The target was a PqqD family protein from Bacillota, possibly a single domain of it: MKLKNEFITYNTDDRQIMVATDTKLFSGLVKSNETAAFIIDCLKEETDEDSIIEKMLQEYDAPREVIAKDVHLVIEKLKGINAIDA

The starting binder was a nanobody of 115 residues: QVQLQESGGGLVQPGGSLRLSCAASGSGSISGTMGWYRQPPGKQREWVATIYGRFLEMYADSVKGRFAISRDNAKNTVYLQMNDLKPEDTAVYYCNAEEDGEDSWGQGTQVTVSS

Structure prediction before any mutation:
């Protein structure tokens, strides 16, 4: 899976902002915290949930079960706005 | 099912601000997906903003940069801060909660932006 090329991100001091260049895909704005931004950045290259979870385990001191739930939630919401190429 | 009660609507001048609140009660928490929708006079209900846990906030283009959604888990409440209000923002605003594929809706609160 990979973030669609039409979705572009911009980092501010404390948030990541994402918009779609094709408003037919998504007509809005996404604000992400640090955790969601990390997951979204992983999706800029072809990947899967397990690979993202492993990368997060290297960067965060949290139980695998918590990380896996967070990764799944973010990916499902991105799919809901048509941001993911399966 | 969670029960939702909106408050904070009213009459405001263009350029003004309002803060809407959505208090949740019943058998659930607001840890999942919460959002705001609005129905302008004579139009269909439209999406305004959504908050997903602590991770993501999403905004419709019509309100981006002016509205902010937030949550207070200790009070089981979701807020919509509305700044730089315009006549086009006049609508009944509805709070929504989604849990396990089921939607809960509040009764709505009227926001009127008029000089």
């Amino acid at each position: 899976m990979k973030l669609k090329n039409e979705f572009i991100t911009y980092n501010t001091d404390d948030r990541q902002i994402m918009v779609a260049t094709d408003t037919k895909l998504f007509s809005g704005l996404v604000k992400s915290n640090e955790t969601a931004a990390f997951i979204i950045d992983c999706l800029k290259e072809e990947t899967d949930e397990d690979s993202i979870i492993e990368k997060m385990l290297q960067e965060y001191d949290a139980p695998r079960e918590v990380i896996a739930k967070d990764v799944h939630l973010v990916i499902e919401k991105l799919k809901g706005i048509n941001a993911i190429d399966a | 099912q969670v029960q939702l009660q909106e408050s904070g609507g009213g009459l405001v001048q263009p350029g003004g601000s309002l803060r809407l609140s959505c208090a949740a009660s019943g058998s659930g928490s607001i840890s999942g997906t919460m959002g705001w929708y609005r129905q302008p006079p004579g139009k269909q209900r439209e999406w305004v903003a959504t908050i997903y846990g602590r991770f993501l906030e999403m905004y419709a283009d019509s309100v981006k940069g002016r509205f902010a959604i937030s949550r207070d888990n200790a009070k089981n409440t979701v807020y919509l801060q509305m700044n730089d209000l315009k006549p086009e923002d006049t609508a009944v605003y509805y709070c929504n909660a989604e849990e396990d594929g089921e939607d809960s809706w509040g009764q709505g609160t009227q926001v009127t932006v008029s000089s």

Residues are numbered sequentially along each chain, not by an antibody scheme. The site comprised a target strand from Gly28 to Ser32, nearby loop residues including Arg15, Phe26 and Asn33, and a helical surface bearing Thr35, Ala36, Asp70, Leu73, Val74, Lys77 and Ile81. The nanobody engaged it mainly through CDR2, whose backbone paired with the strand. All structures and binding outcomes here were computed, and none was measured experimentally. Each mutant was compared with the reference, the best design up to that point.

The first edit was methionine 58 to leucine, at a CDR2 residue that lay against the target's Val30 and Ile81. The mutant ranked higher and became the reference. Leucine kept those contacts and added the target's Phe26 and Lys77, suggesting that its branched side chain fitted this largely nonpolar patch better. Elsewhere, the binder's Tyr52 gained a hydrogen bond to the backbone of the target's Leu73, while the binder's Thr33 lost its bond to Lys77.

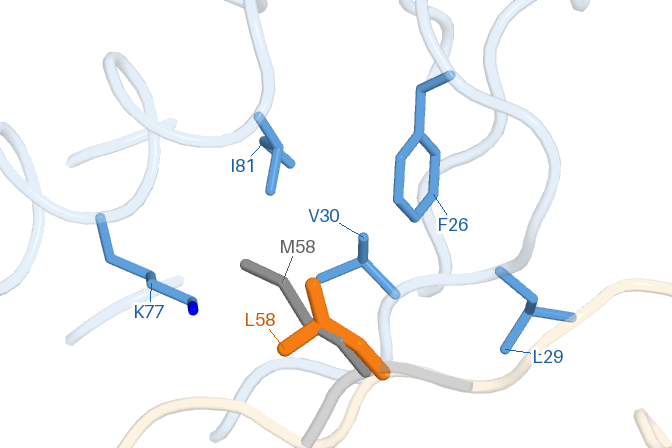
Methionine 58 to leucine near Phe26, Val30, Lys77 and Ile81, with the old side chain gray, the new one orange and target residues blue. Dashes in these pictures mark polar contacts in a single prediction; a bond that most other predictions lack is treated as absent in the text.

Glutamate 102 to valine altered a CDR3 residue with no stable contact with the target. The ranking was essentially unchanged, and the reference stayed. Valine made no lasting contact either, which probably explained the indifference.

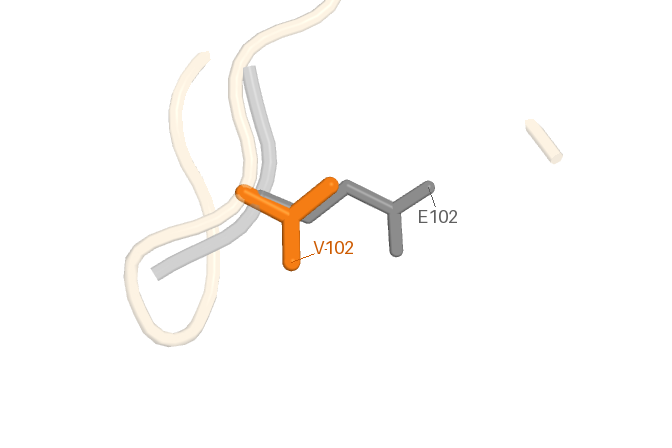
Glutamate 102 to valine, with no target residue near enough to be drawn.

In CDR2, phenylalanine 55 to serine removed a ring that rested on the target's Thr35, Asp70, Leu73 and Val74. Predicted binding was far weaker. Serine preserved the backbone hydrogen bond with the target's Asn33 but none of the packing, and the binder's Tyr52 and Arg54 lost their bonds to the helical surface. The position appeared to need nonpolar bulk.

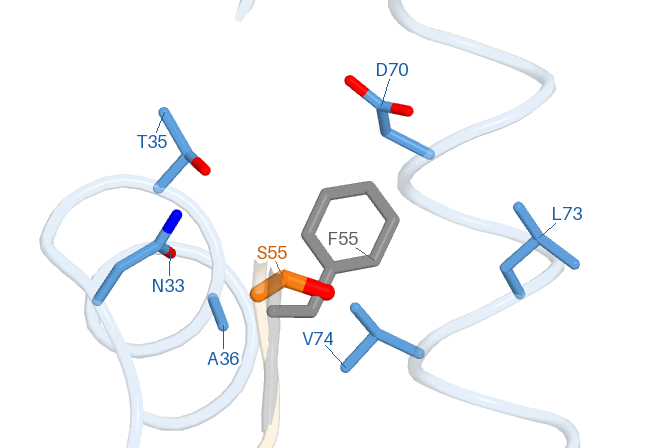
Phenylalanine 55 to serine, with the target's Asn33, Thr35, Asp70, Leu73 and Val74.

Glutamate 57 to tyrosine replaced a CDR2 residue that formed a salt bridge with the target's Arg15 and a backbone hydrogen bond with Lys31. This mutant ranked lower. Tyrosine retained the backbone bond and lay against both target residues. Giving up the charge pair may have cost something in this background, although that alone did not show that an acid was required.

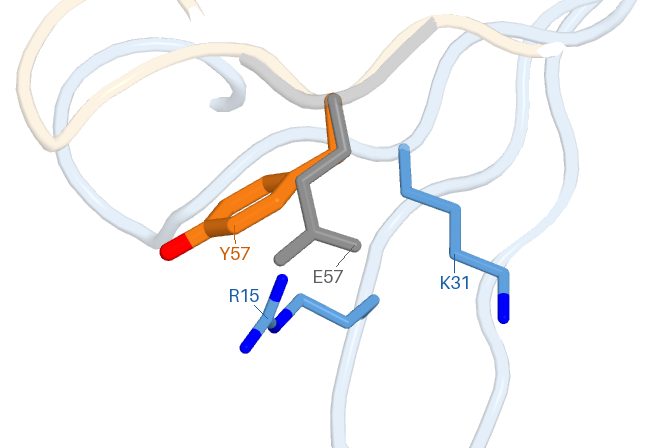
Glutamate 57 to tyrosine beside the target's Arg15 and Lys31.

The next CDR2 edit, arginine 54 to leucine, concerned a residue that paired with the target's Asp70 and bonded through its backbone to Asn33. The mutant was predicted to bind more weakly. The backbone bond survived, but the salt bridge disappeared and the binder's Leu58 lost touch with the target's Ile81. Either loss could have contributed, since leucine supplied no new packing in return.

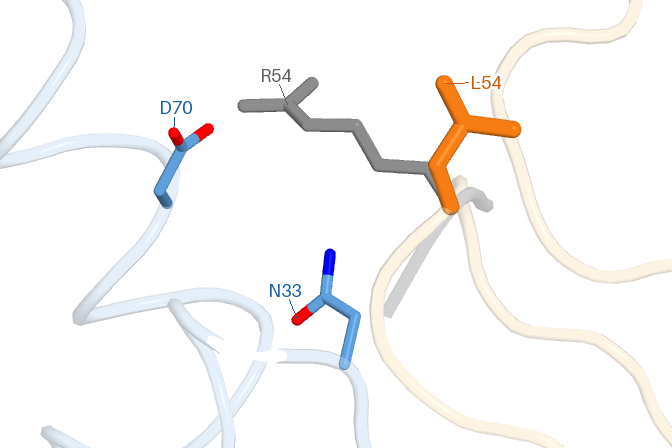
Arginine 54 to leucine, with the target's Asn33 and Asp70.

One mutant combined threonine 33 to arginine in CDR1 with tyrosine 52 to arginine, leucine 58 to isoleucine and tyrosine 59 to methionine. On the target, the threonine had grazed Lys77, the first tyrosine had met Leu73 and Lys77, the leucine had occupied the Val30 patch, and the second tyrosine had contacted Leu29 and Lys31. It ranked far lower, and no reliable complex emerged. Placing arginines near the positive Lys77 was plausibly unfavorable, but no edit could be singled out.

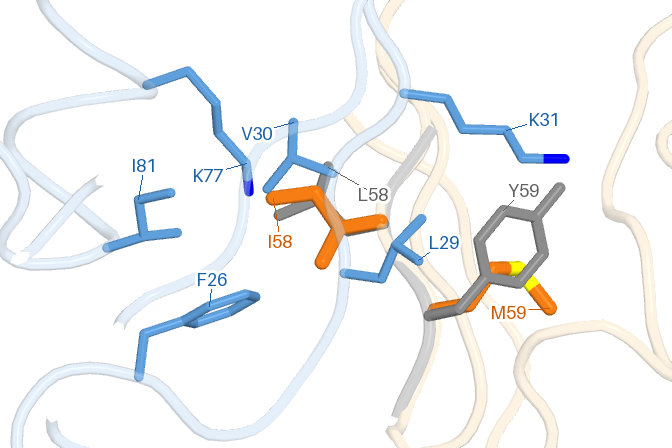
Leucine 58 to isoleucine and tyrosine 59 to methionine, overlaid on the reference pose near the target's Leu29, Val30, Lys31 and Ile81.

Tyrosine 59 to proline changed a residue that lay on the target's Lys31 and bonded backbone to backbone with Leu29. The mutant was predicted to bind much more weakly, and its placement on the target was uncertain. Proline lacks an amide hydrogen and restricts the backbone, so it probably disrupted the strand pairing.

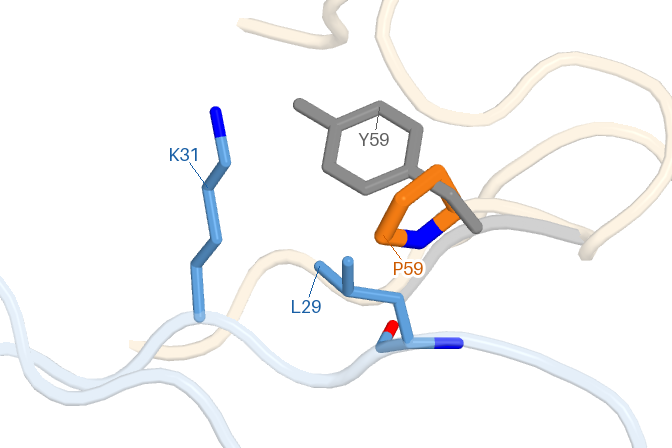
Tyrosine 59 to proline, overlaid on the reference pose beside the target's Leu29 and Lys31.

Leucine 58 to valine shortened the side chain contacting the target's Phe26, Val30, Lys77 and Ile81. The ranking fell sharply. Valine reached only Phe26 and Val30, and the binder's Trp47 and Tyr52 lost their contacts with the target's Phe26 and Leu73, respectively. It seemed too short to span the gap between strand and helix.

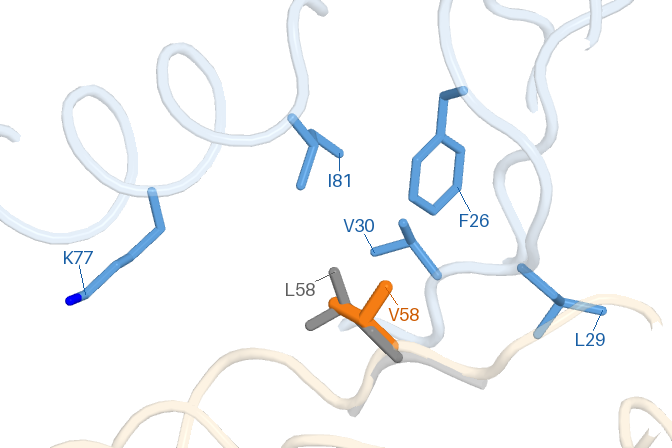
Leucine 58 to valine among the target's Phe26, Val30, Lys77 and Ile81.

Arginine 54 to threonine, phenylalanine 55 to isoleucine, leucine 56 to tyrosine and leucine 58 to isoleucine were then tested together. The original residues had touched, respectively, the target's Asp70, the surface around Val74, Ser32 and Lys77, and the Val30 patch. This combination ranked far below the reference. The salt bridge was gone, the binder's Ile55 missed the target's Thr35 and Val74, and its Ile58 missed Ile81. The new Tyr56 did meet the target's Val74, but the reshaped CDR2 apparently fitted less well overall.

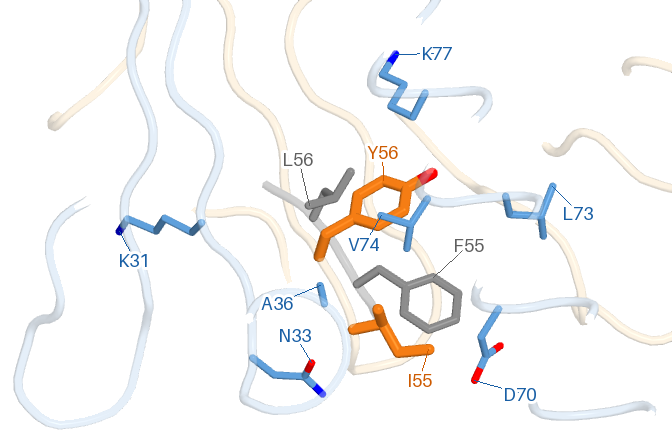
Phenylalanine 55 to isoleucine and leucine 56 to tyrosine, with the target's Ala36, Asp70, Val74 and Lys77.

Leucine 56 to tryptophan enlarged a CDR2 side chain lying against the target's Ser32 and Lys77. Much weaker binding was predicted. Tryptophan additionally reached the target's Val30, Ala36, Val74 and Leu78 and hydrogen-bonded to Ser32, yet the binder's Leu58 and Tyr52 both lost contacts with the helix. The large ring may have wedged its neighbors away, so touching more of the target did not mean fitting it better.

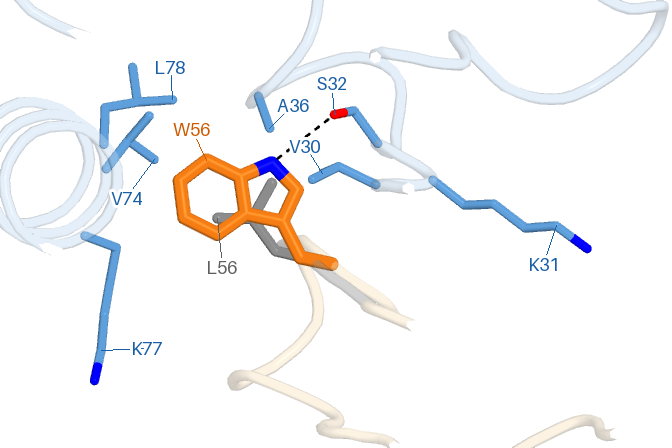
Leucine 56 to tryptophan amid the target's Val30, Ser32, Ala36, Val74, Lys77 and Leu78.

Tyrosine 52 to leucine replaced a CDR2 ring that lay on the target's Leu73 and Lys77 and hydrogen-bonded to the Leu73 backbone. The mutant was predicted to bind more tightly and was adopted as the reference. Leucine maintained the packing without the hydrogen bond. A compact nonpolar side chain may have sat more comfortably on the helix, though the contacts did not establish why.

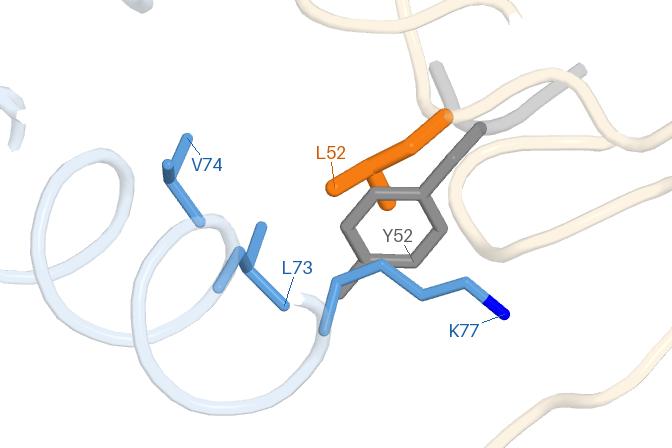
Tyrosine 52 to leucine, with the target's Leu73, Val74 and Lys77.

Leucine 58 to phenylalanine put a ring where the reference touched the target's Phe26, Val30, Lys77 and Ile81. It ranked lower. Phenylalanine kept all but Phe26, and its larger, flat shape presumably suited the patch less well than leucine.

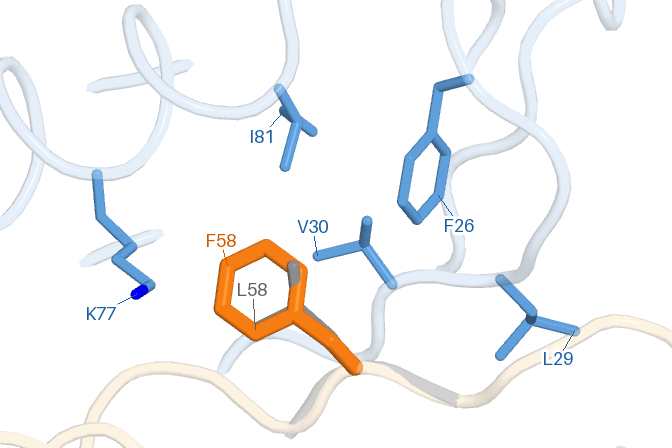
Leucine 58 to phenylalanine among the target's Phe26, Val30, Lys77 and Ile81.

In CDR1, threonine 33 to aspartate changed a residue that only brushed the target's Lys77. Predicted binding was about the same, and the edit was not retained. Aspartate did form a salt bridge with Lys77, but the cost of shedding water from both charges may have offset it.

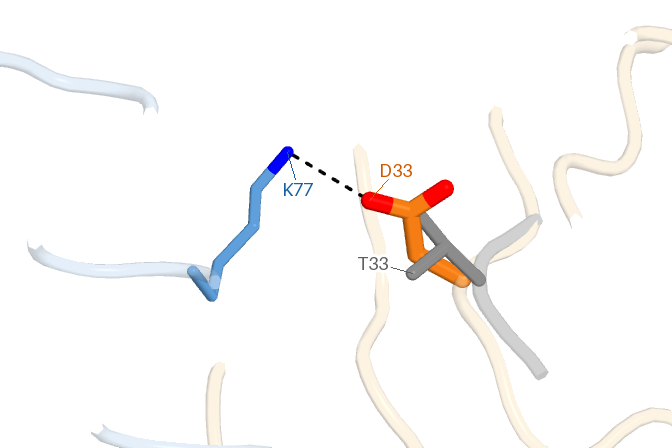
Threonine 33 to aspartate beside the target's Lys77.

Another mutant carried phenylalanine 55 to serine, leucine 56 to isoleucine, leucine 58 to phenylalanine and tyrosine 59 to isoleucine. These positions had covered the target from Thr35 and Val74, past Ser32 and Val30, to Leu29 and Lys31. The mutant ranked much lower. The binder's Ser55 again made only its backbone bond, Ile56 and Leu52 no longer met the target's Lys77, and the binder's Arg54 lost its bond to Asn33. The edits at 55 and 58 had each been unfavorable alone and probably contributed here.

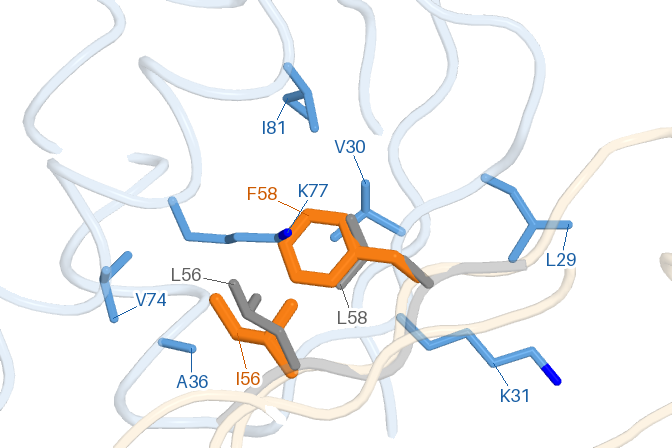
Leucine 58 to phenylalanine and leucine 56 to isoleucine, with the target's Val30, Ala36, Lys77 and Ile81.

Arginine 54 to leucine was next combined with phenylalanine 55 to valine, glutamate 57 to tryptophan and leucine 58 to tyrosine. By now the arginine made only its backbone bond to the target's Asn33, while the others contacted the Val74 surface, Arg15 and the Val30 patch, respectively. The prediction was for far weaker binding. Valine lost the helical contacts, tryptophan exchanged the salt bridge for packing, and tyrosine touched only the target's Val30 and Ile81. Poorer packing at 55 and 58 was a plausible cause, though it was not isolated.

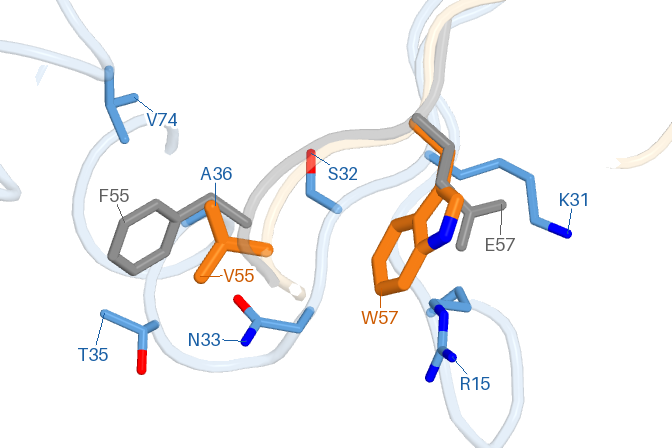
Phenylalanine 55 to valine and glutamate 57 to tryptophan, with the target's Arg15, Lys31, Asn33, Thr35 and Val74.

Glycine 32 to lysine and threonine 33 to aspartate in CDR1 accompanied arginine 54 to aspartate and phenylalanine 55 to leucine. The glycine had made no stable contact; on the target, the threonine had grazed Lys77, the arginine had bonded to Asn33, and the phenylalanine had covered Thr35, Asp70 and Val74. This mutant ranked higher and became the reference. The new lysine lay on the target's Leu73, the binder's Asp33 paired with Lys77, and its Asp54 kept the backbone bond. Leucine preserved the ring's contacts and added the target's Ala36, while the binder's Leu58 lost Phe26. Broader coverage of the helices may have helped, but the gain could be assigned only to the set.

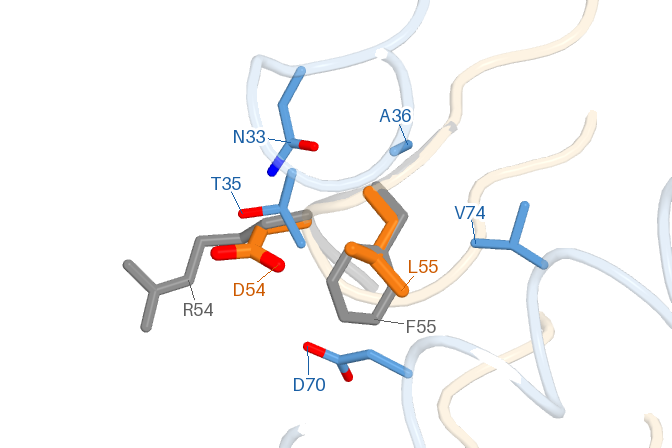
Phenylalanine 55 to leucine and arginine 54 to aspartate, with the target's Asn33, Thr35, Ala36, Asp70 and Val74.

A further set comprised aspartate 54 to serine, leucine 55 to glutamate, glutamate 57 to asparagine and leucine 58 to tryptophan. The outgoing residues had engaged the target's Asn33, the Val74 surface, Arg15 and the Val30 patch, respectively. The mutant ranked far lower and had no dependable binding mode. An acid near the target's Asp70 and an oversized ring at 58 were both possible causes.

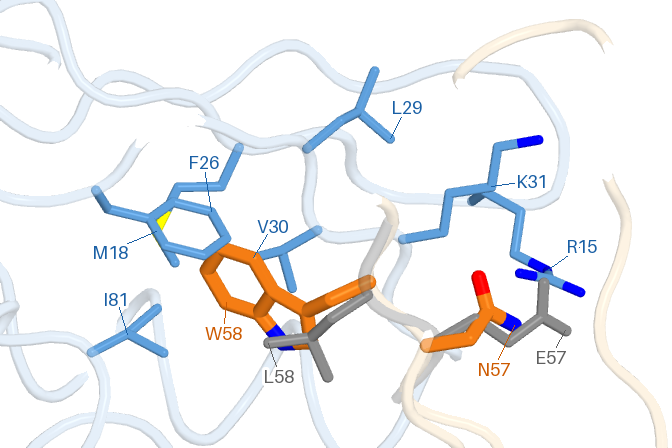
Leucine 58 to tryptophan and glutamate 57 to asparagine, overlaid on the reference pose near the target's Arg15, Val30, Lys31 and Ile81.

Glutamate 57 to tryptophan was tested alone, replacing the partner of the target's Arg15 and Lys31. The mutant ranked about level with the reference, which was kept. Tryptophan retained the backbone bond and spread over the target's Arg15, Lys31 and Asn33. This packing may have compensated for the salt bridge more fully than tyrosine's had, although the backgrounds differed.

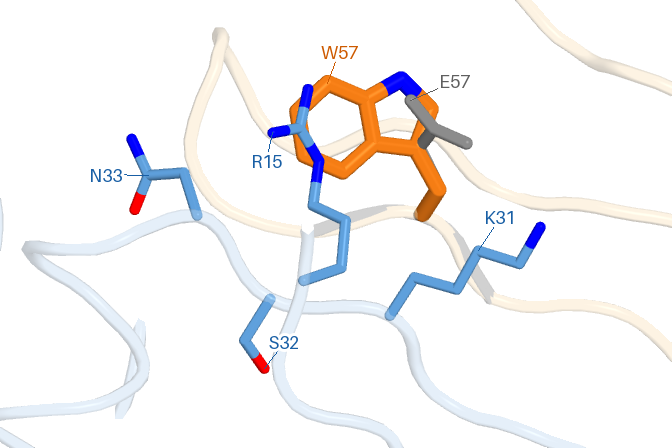
Glutamate 57 to tryptophan, with the target's Arg15, Lys31, Ser32 and Asn33.

Aspartate 33 to phenylalanine and glutamate 57 to isoleucine removed the partners of the target's Lys77 and Arg15, while leucine 55 to phenylalanine and leucine 58 to methionine restored the starting residues against Val74 and Val30. The mutant was predicted to bind far more weakly. The binder's Phe33 lay on the target's Leu73 and Lys77, Ile57 kept only its backbone bond, and Phe55 missed the target's Ala36. Losing both salt bridges may have compounded the return to methionine, which had earlier ranked below leucine.

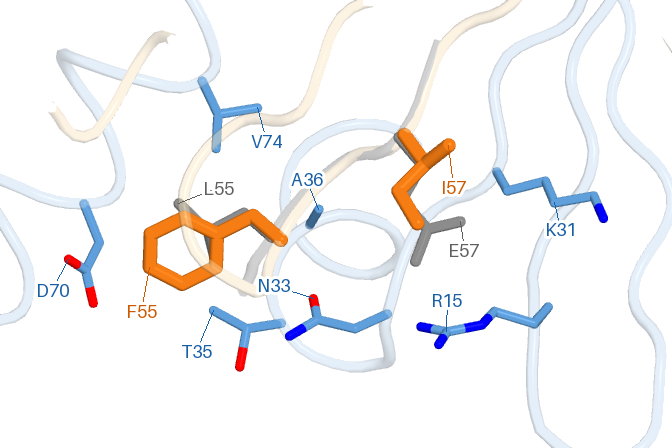
Leucine 55 to phenylalanine and glutamate 57 to isoleucine, with the target's Arg15, Lys31, Thr35, Ala36 and Val74.

The best design overall therefore carried Lys32, Asp33, Leu52, Asp54, Leu55 and Leu58 as its edits. It ranked far above the starting nanobody, and its interface was predicted with confidence.

Its sequence was: QVQLQESGGGLVQPGGSLRLSCAASGSGSISKDMGWYRQPPGKQREWVATILGDLLELYADSVKGRFAISRDNAKNTVYLQMNDLKPEDTAVYYCNAEEDGEDSWGQGTQVTVSS

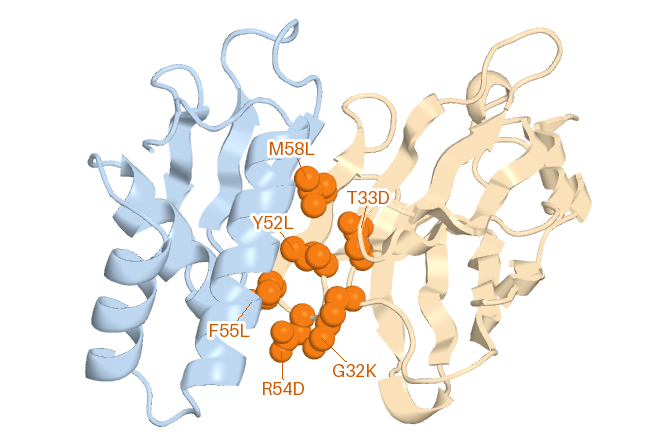
The final complex, with the target pale blue, the binder pale orange and side chains differing from the start as orange spheres.

Taken together, the predictions favored a CDR2 whose backbone at 55, 57 and 59 paired with the target's Asn33, Lys31 and Leu29, supported by framework Trp47, Asp61 and Lys64 along the target's Phe26 to Leu29. They favored medium-sized nonpolar side chains toward the helices: leucine at 52 against Leu73 and Lys77, at 56 against Ser32 and Ala36, and at 58 between Val30 and Ile81, with leucine or phenylalanine at 55 over Thr35 and Val74. Charge pairs appeared less decisive. Glutamate at 57 suited the target's Arg15 but could be replaced by tryptophan, aspartate at 33 was neutral alone, and the best design needed no salt bridge from 54. The predictions argued against proline in the paired strand, serine at 55, tryptophan at 56, and either a shorter or an aromatic side chain at 58.